# Antibody Fv variants against ribosomal protein uL29

The target is large ribosomal subunit protein uL29 from Pseudomonadota: MKTTDYVKALRGKNAQELNAELEALRKEQFNLRMQKAIGQQNKGSLTRDARKKIARTKTVQRQQQVKAS

The starting Fv, numbered sequentially along each chain, is: VH: QVQLVQSGAEVKKPGASVKVSCKASGYTFTDYSMHWVRQAPGQGLEWMGYILRRGYLTKYAPRLQDRVTMTRDTSTSTVYMELSSLRSEDTAVYYCARVNFYSGGSMDVWGQGTTVTVSS VL: DVVMTQSPLSLPVTLGQPASISCKSSQSLLWSTNNTYLNWFQQRPGQSPRRLIYKASNRASGVPDRFSGSGSGTDFTLKISRVEAEDVGVYYCMQMRQVPNTFGQGTRLEIK

Folding the sequences together gives this model.
């Protein structure tokens, strides 16, 4: 999945869809933190990917809120 | 080619549960969310909910949220919809339908439907 | 909840003549300049629904060009320029702007 394709897809989403994506990403991030806290290994790329997607989703949410005002 | 193949017809008594499967093939399973829609005999279509393309996040129609559970198994490319505390008005054909995350906004492929009959 | 209202609910049509089905939503389905969360489906007797139109006006792959969709905001129309025998069935509009997603009541197209 290319970063450009992901951001383009996010920009086409409504507020409910963006909230759902963000919620799903936060659950993924929490699961990764839980794995680390109990000594299970995880891959650093998964942690980095989750952070990037959360940041991009939040950015698109903010852009939509500003535009709507 | 792209297919959504659902499990076979079910006959259930009131109060029981039913679990319908929807096996996907011919596409990248994790690029699509799965929606469930039902249709009572002679009636229109009713949206039941969806499970997102990744994770365990689900959204359900408020009328059904206390009785419906959707799950997925990525290793078998299968989505499940379970409806508990069945009533006669749950008699319907149950469809799965996919929605692409990237192009969005439309159910482009539907399963063949699963008839669930609830009778005493 | 967004209520989707179709008219007519029953539509008898002579073969080769045009048909038009209206769908009205209780709230705007417009999200952005180019995104309208309105879909049209066809359900032939005994079959699963089939996608016809997405985002109000885009014809799905494999759908004949005699089908077209138009409208924005709250008022939408599905048109069939020349009805054929294979067009018999029930047509549904559906919004995907918000959860719960909702369908219109359906319009039964029949050949008279």
């Amino acid at each position: 999945m290319k970063t450009t394709d992901y951001v383009k897809a996010l920009r086409g989403k409504n507020a409910q869809e963006l909230n759902a994506e963000l919620e799903a990403l936060r659950k993924e991030q929490f699961n990764l933190r839980m794995q680390k806290a109990i000594g299970q290994q995880n891959k650093g790329s998964l942690t980095r990917d989750a952070r990037k997607k959360i940041a991009r989703t939040k950015t698109v949410q903010r852009q939509q809120q500003v535009k709507a005002s | 080619q792209v297919q959504l193949v659902q499990s076979g017809a079910e006959v259930k008594k009131p109060g029981a549960s039913v679990k319908v499967s929807c096996k996907a093939s011919g596409y990248t399973f994790t690029d699509y969310s799965m929606h469930w829609v039902r249709q009572a005999p002679g009636q229109g279509l009713e949206w039941m909910g969806y499970i997102l393309r990744r994770g365990y996040l689900t959204k359900y129609a408020p009328r059904l949220q206390d009785r419906v559970t959707m799950t997925r198994d990525t290793s078998t490319s299968t989505v499940y919809m379970e409806l508990s505390s069945l009533r006669s008005e749950d008699t319907a054909v149950y469809y799965c339908a996919r929605v692409n995350f990237y192009s969005g906004g439309s159910m482009d492929v539907w399963g063949q439907g699963t008839t669930v009959t609830v009778s005493s | 909840d967004v209520v989707m209202t179709q008219s007519p609910l029953s539509l008898p049509v002579t073969l080769g003549q045009p048909a038009s089905i209206s769908c009205k939503s209780s709230q705007s389905l417009l999200w952005s300049t180019n995104n309208t969360y309105l879909n049209w489906f066809q359900q032939r007797p005994g079959q699963s629904p089939r996608r016809l139109i997405y985002k109000a006006s885009n014809r799905a792959s494999g759908v004949p060009d005699r089908f077209s969709g138009s409208g924005s905001g709250t008022d939408f129309t599905l048109k069939i320029s020349r009805v054929e025998a294979e067009d018999v069935g029930v047509y549904y509009c559906m919004q995907m702007r918000q959860v719960p997603n909702t369908f219109g009541q359906g319009t039964r197209l029949e050949i008279k």

All structures and binding outcomes here are computed predictions, not measurements.

## CDR-L3 and CDR-H2

Trial 1 combines VL R97Q and V99D, and it scores below the starting design, which remains the incumbent, or best so far. VL Arg97 and Val99 hydrogen-bond through their backbones to target Asn14 and Gln16, respectively. Such bonds could in principle survive a side-chain swap, but the variant cannot be placed reliably, and neither mutation can be blamed alone.

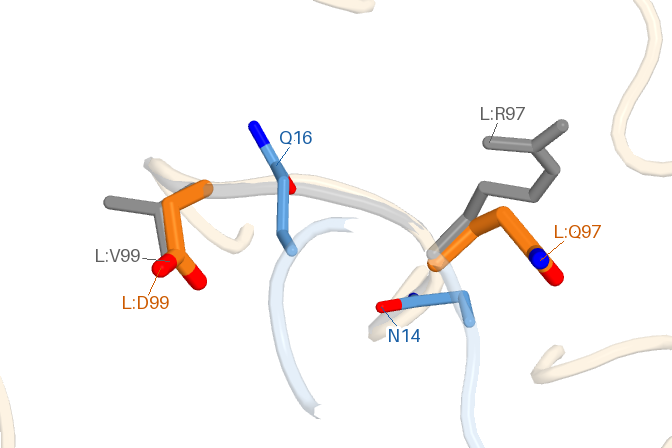
VL R97Q and V99D are overlaid on the earlier pose near target Asn14 and Gln16, with old side chains gray, new ones orange and target residues blue. Only one of the repeated predictions is pictured each time, with dashes for its possible hydrogen bonds; the description keeps to bonds found in a majority of the models.

Trial 2, VH R53Y, is expected to hurt. VH Arg53 forms a salt bridge with target Glu21, which a neutral tyrosine cannot do. The lost charge is a likely cause, though the variant's pose is uncertain.

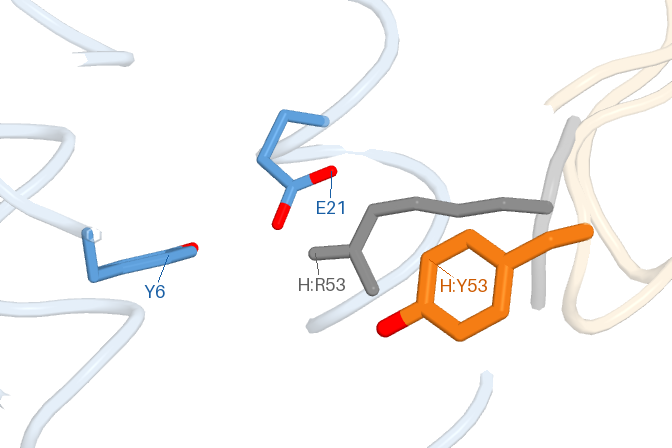
VH R53Y is overlaid on the earlier pose beside target Tyr6 and Glu21.

Trial 3 makes VH Y50L and scores far below the incumbent. VH Tyr50 only grazes target Ala20, and the variant has no dependable pose, so contacts do not explain the drop. The ring may support the surrounding antibody loops.

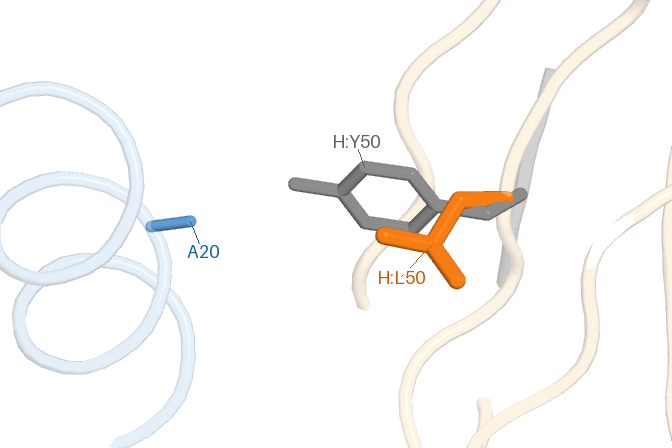
VH Y50L is overlaid on the earlier pose next to target Ala20.

## CDR-L1 and VH position 57

In trial 4, VL W31D is expected to hurt badly. VL Trp31 lies against target Lys13, Asn14, Ala15 and Gln64 and hydrogen-bonds to the Lys13 backbone. Small, charged aspartate offers neither the indole's broad surface nor its NH donor, which may be why no convincing pose emerges.

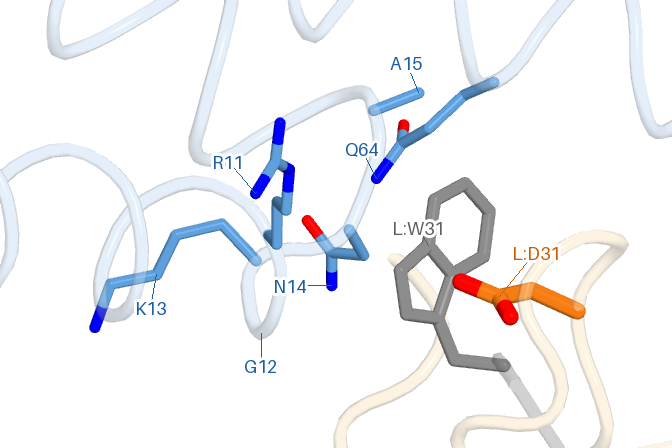
VL W31D is shown with target Arg11 through Ala15 and Gln64.

Trial 5 pairs VH L57V with VL T33N and scores above the incumbent, so both are carried forward. VH Val57 keeps leucine's packing against target Ala20, Glu23 and Ala24 and adds Lys27. Where VL Thr33 has no lasting contact, Asn33 hydrogen-bonds to the backbone of target Arg11, Gly12 and Lys13.

Nearby, VL Trp31 loses its contacts with target Lys13 and trades packing on Gln64 for a hydrogen bond. VL Ser32 gains a bond to the target Gln64 backbone and contact with Lys67. Either mutation, or both, could account for the improvement.

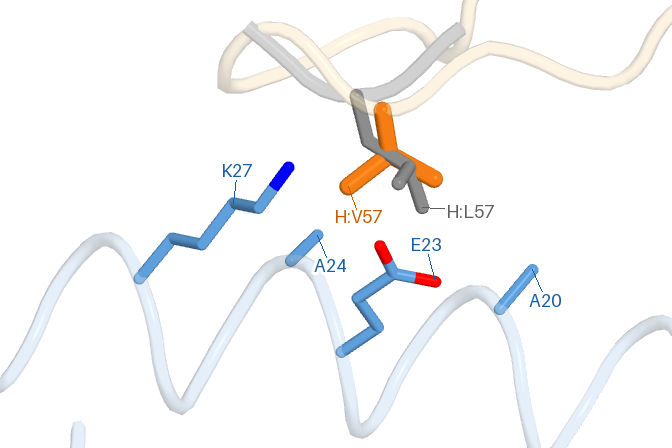
VH L57V is shown with target Ala20, Glu23, Ala24 and Lys27.

Trial 6, VL N33D, scores far below the new incumbent. The target backbone that VL Asn33 engages lies at the end of a helix, where carbonyl oxygens tend to be exposed. Aspartate has a similar shape but replaces the amide donor with a negative charge, probably a poor match for those oxygens. The model cannot place this variant with confidence.

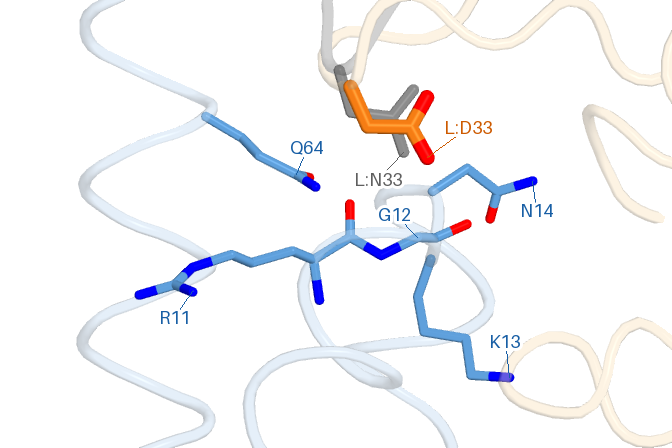
VL N33D is overlaid on the earlier pose near target Arg11, Gly12 and Lys13.

Trial 7 brings VL W31V and Q98Y together, and the pair is expected to hurt considerably. VL Trp31 covers target Asn14 and Ala15 and bonds to Gln64, whereas VL Gln98 only brushes target Asn14 and Gln16. Losing the indole is the more obvious suspect, but with paired mutations and an unresolved pose, that remains an inference.

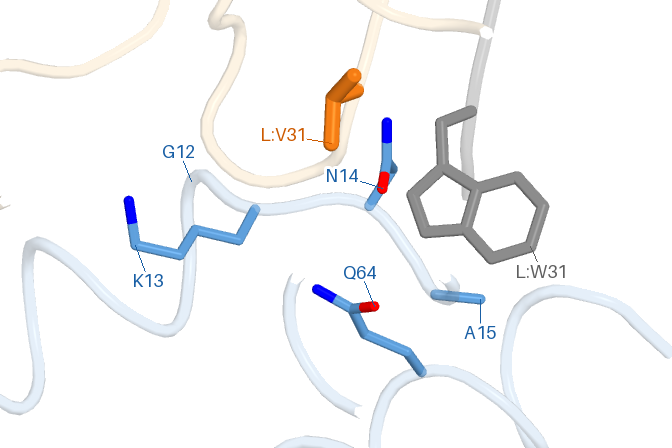
VL W31V is shown with target Gly12 through Ala15 and Gln64.

With VH V57T, trial 8 scores far below the incumbent. Valine's packing on target Ala20, Glu23, Ala24 and Lys27 dwindles to glancing contact with the last three, although VH Arg54 gains a salt bridge to target Glu21. Threonine swaps a methyl for a hydroxyl at nearly the same size, suggesting that this helix face prefers a nonpolar partner.

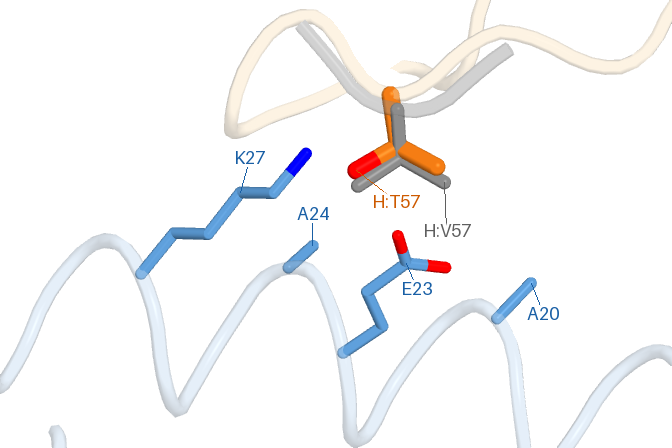
VH V57T appears beside target Ala20, Glu23, Ala24 and Lys27.

## Around target Asn14

Trial 9 tests VL R97L, which scores about level with the incumbent and is not kept. Leucine preserves the backbone hydrogen bond to target Asn14 and adds packing there, while VL Ser32 loses contact with target Lys67. These changes may offset each other.

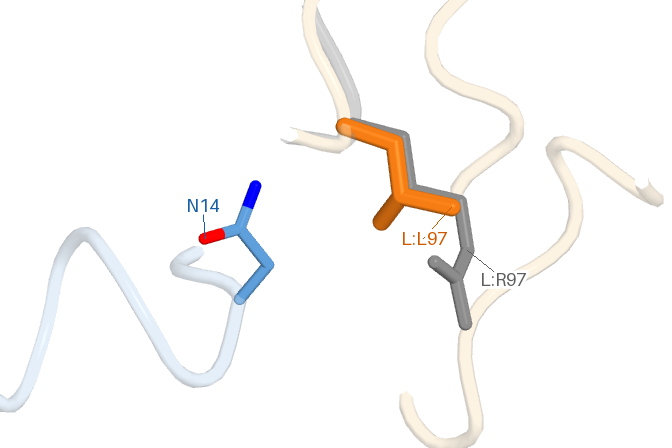
VL R97L is shown with target Asn14.

VL Y37S, in trial 10, is expected to hurt a great deal. VL Tyr37 rests on target Asn14 and hydrogen-bonds to the Gly12 and Asn14 backbone. Serine retains a hydroxyl but is probably too short to deliver it there, and no reliable pose results.

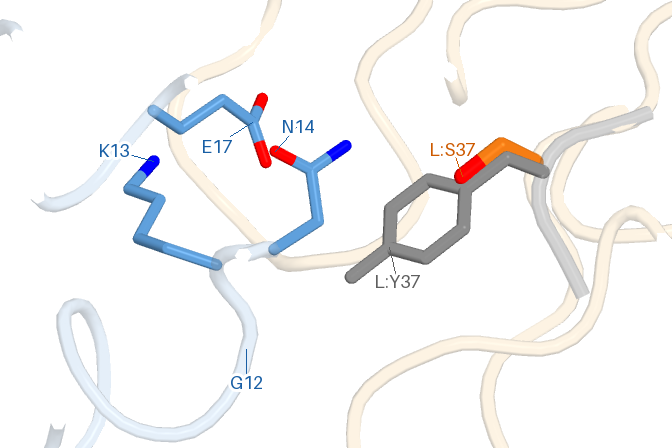
VL Y37S is overlaid on the earlier pose near target Gly12, Lys13, Asn14 and Glu17.

## Along the target helices

Trial 11 combines VH R54W and V57K and scores far below the incumbent. Tryptophan removes VH Arg54's proximity to the like-charged target Lys53, but also its salt bridge with Glu28. Lysine puts a charge where VH Val57 packs, close to target Lys27. Either could be costly, and the variant's placement is too uncertain to say more.

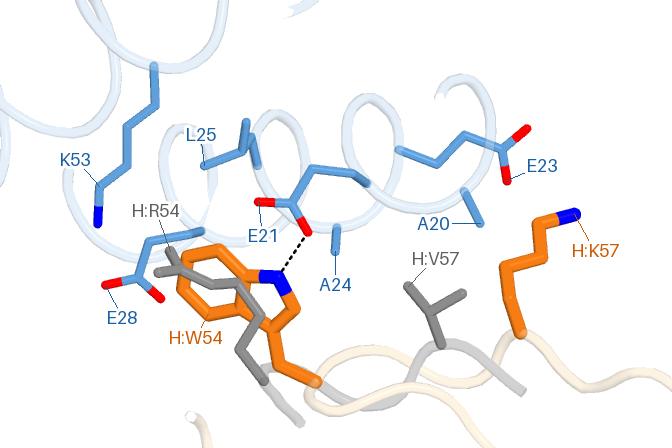
VH R54W and V57K are shown with target Ala20, Glu23, Ala24, Glu28 and Lys53.

Trial 12 makes VL V99L, which is expected to help and joins the incumbent. Both valine and leucine pack against target Gln16 and bond to it through their backbones, so no new contact explains the gain. The longer side chain may simply fit more closely.

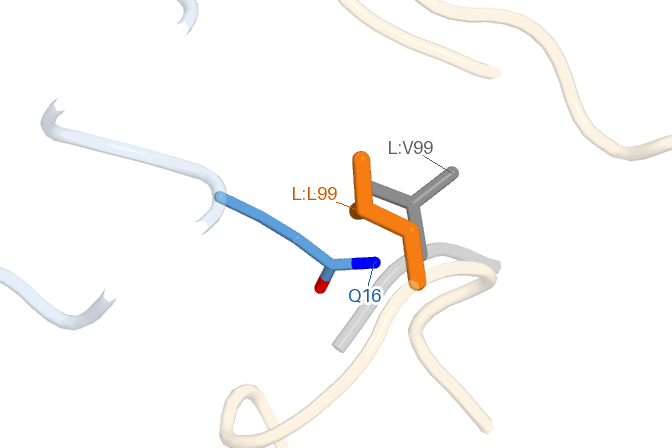
VL V99L is shown with target Gln16.

In trial 13, VL S32R makes little predicted difference, so serine stays. Arginine keeps the hydrogen bond to the target Gln64 backbone but gives up packing on Lys67 and Ala68. Those contacts near the target's C-terminus appear to be dispensable.

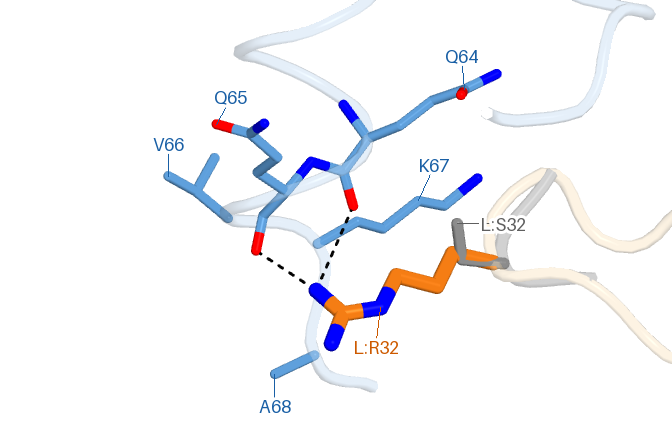
VL S32R is shown with target Gln64 through Ala68.

Trial 14, VH R53H, scores far below the incumbent. The salt bridge to target Glu21 gives way to a faint contact. VH Phe101 also loses its packing on target Tyr6 and Glu21 and its backbone bond to Lys13. New contacts, from VH Asp31 to target Met1, VH Phe101 to Glu17 and VL Asn33 to Gln64, do not compensate. Taken with R53Y, this suggests the position needs a long, positively charged side chain.

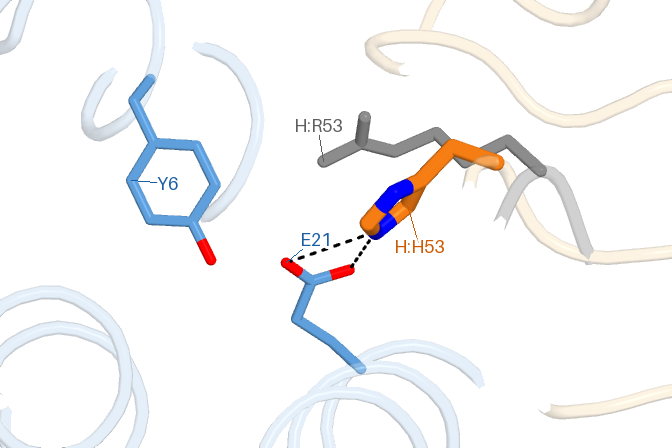
VH R53H is shown with target Tyr6 and Glu21.

Trial 15 introduces VH Y102P with VL N35D, a combination expected to hurt severely. VH Tyr102 lies against target Met1, Asp5, Tyr6 and Ala9, and VL Asn35 bonds to the target Gly12 backbone. Proline may distort CDR-H3, and aspartate lacks asparagine's donor. The variant has no trustworthy pose, and the two effects cannot be separated.

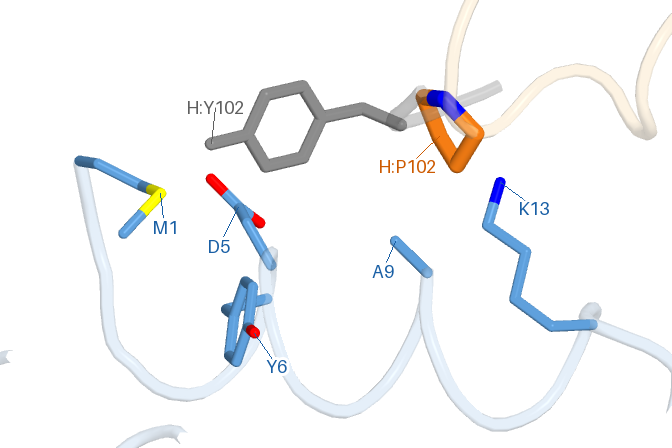
VH Y102P is overlaid on the earlier pose near target Met1, Asp5, Tyr6 and Ala9.

## The Asn14 loop and its flanking helices

Trial 16 repeats VL R97L, now alongside VL Leu99, and it scores above the incumbent and is kept. Arginine's backbone hydrogen bond to target Asn14 is replaced by leucine packing on the same residue. Since the mutation is neutral in trial 9, Leu99 may alter how CDR-L3 sits, though variation between predictions could also contribute.

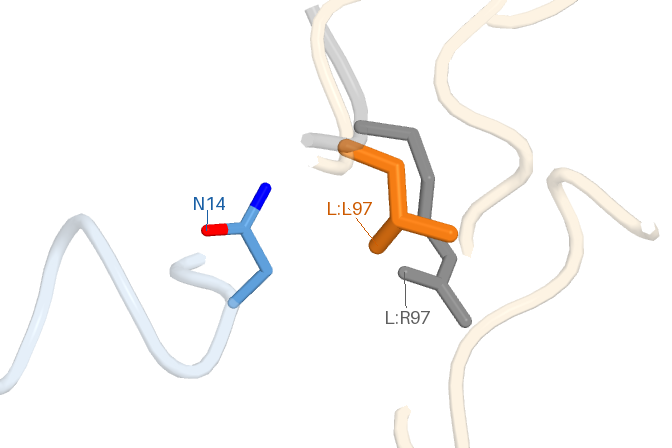
VL R97L appears next to target Asn14.

Trial 17 revisits VL W31D and scores below the updated incumbent. Tryptophan's packing on target Asn14 and Ala15 and its bond to Gln64 shrink to a slight touch on Asn14, and VL Ser32 loses its bond to the target Gln64 backbone. Elsewhere, VH Tyr56 meets target Asn31, VH Tyr102 meets target Tyr6, and VL Leu99 regains a backbone bond to target Gln16. These apparently cannot replace the indole.

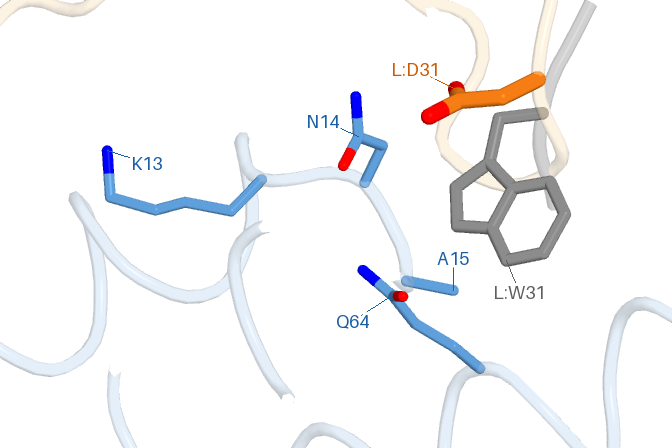
VL W31D appears with target Lys13, Asn14, Ala15 and Gln64.

Trial 18 pairs VH R54Y with Y102T and is expected to hurt heavily. VH Arg54, now bridging target Glu21 and Glu28, becomes a tyrosine resting on Ala24. VH Thr102 packs on target Ala9, where Tyr102 makes only marginal contact in this incumbent. VH Phe101 also reaches target Met1, and the backbones of VH Gly105 and VL Met96 bond to target Glu17 and Gln16, respectively. The lost salt bridges plausibly outweigh all this, but R54Y is not tested alone.

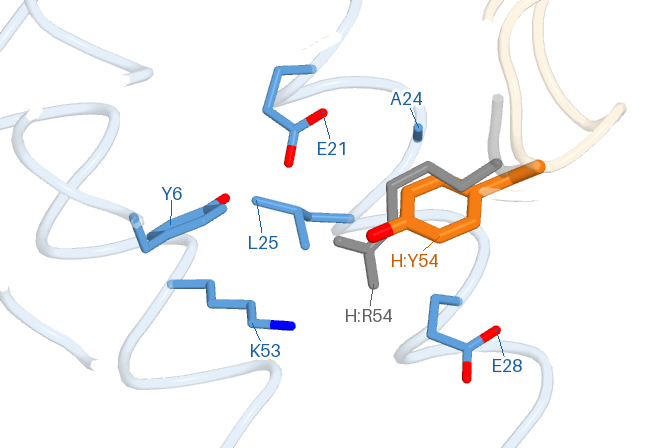
VH R54Y is shown with target Glu21, Ala24, Glu28 and Lys53.

## The whole interface

The best design comes from trial 16 and carries VH L57V with VL T33N, R97L and V99L. It scores far above the start, and its interface is predicted with moderate confidence.

Its sequence is: VH: QVQLVQSGAEVKKPGASVKVSCKASGYTFTDYSMHWVRQAPGQGLEWMGYILRRGYVTKYAPRLQDRVTMTRDTSTSTVYMELSSLRSEDTAVYYCARVNFYSGGSMDVWGQGTTVTVSS VL: DVVMTQSPLSLPVTLGQPASISCKSSQSLLWSNNNTYLNWFQQRPGQSPRRLIYKASNRASGVPDRFSGSGSGTDFTLKISRVEAEDVGVYYCMQMLQLPNTFGQGTRLEIK

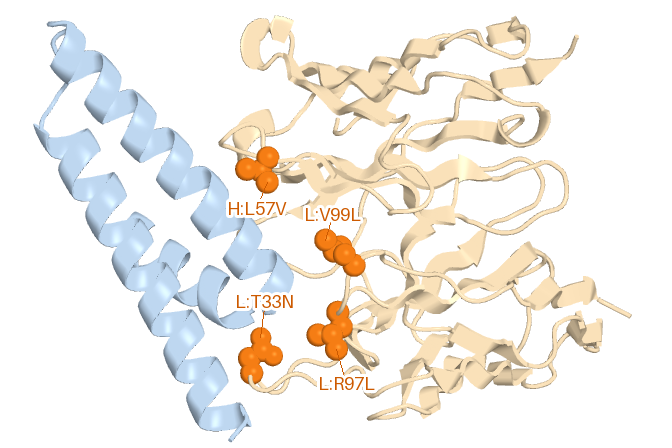
The final complex is shown with the target pale blue, the binder pale orange and side chains that differ from the start as orange spheres.

Along the target helix from Ala20 to Glu28, the predictions favor long, positive side chains beside compact nonpolar packing. VH Arg53, Arg54 and Lys59 pair with the glutamates, with the clearest evidence for Arg53, while VH Leu52 and Val57 cover the alanines. VH Phe101 spans target Tyr6, Ala9, Lys13 and Glu21, although it is never mutated here, nor are VH Leu52 and Lys59.

Around the target's Lys13 and Asn14 loop, they favor large aromatics at VL 31 and 37 and neutral hydrogen-bond donors at VL 33 and, less certainly, 35. Leucines at VL 97 and 99 together suit target Asn14 and Gln16, and VL 32 accepts serine or arginine.

The predictions argue against aspartate at the tested CDR-L1 contacts, ring side chains in place of the CDR-H2 arginines, and polarity at VH 57. They also favor keeping the rings of VL Trp31, VL Tyr37 and VH Tyr50, even though the last hardly meets the target.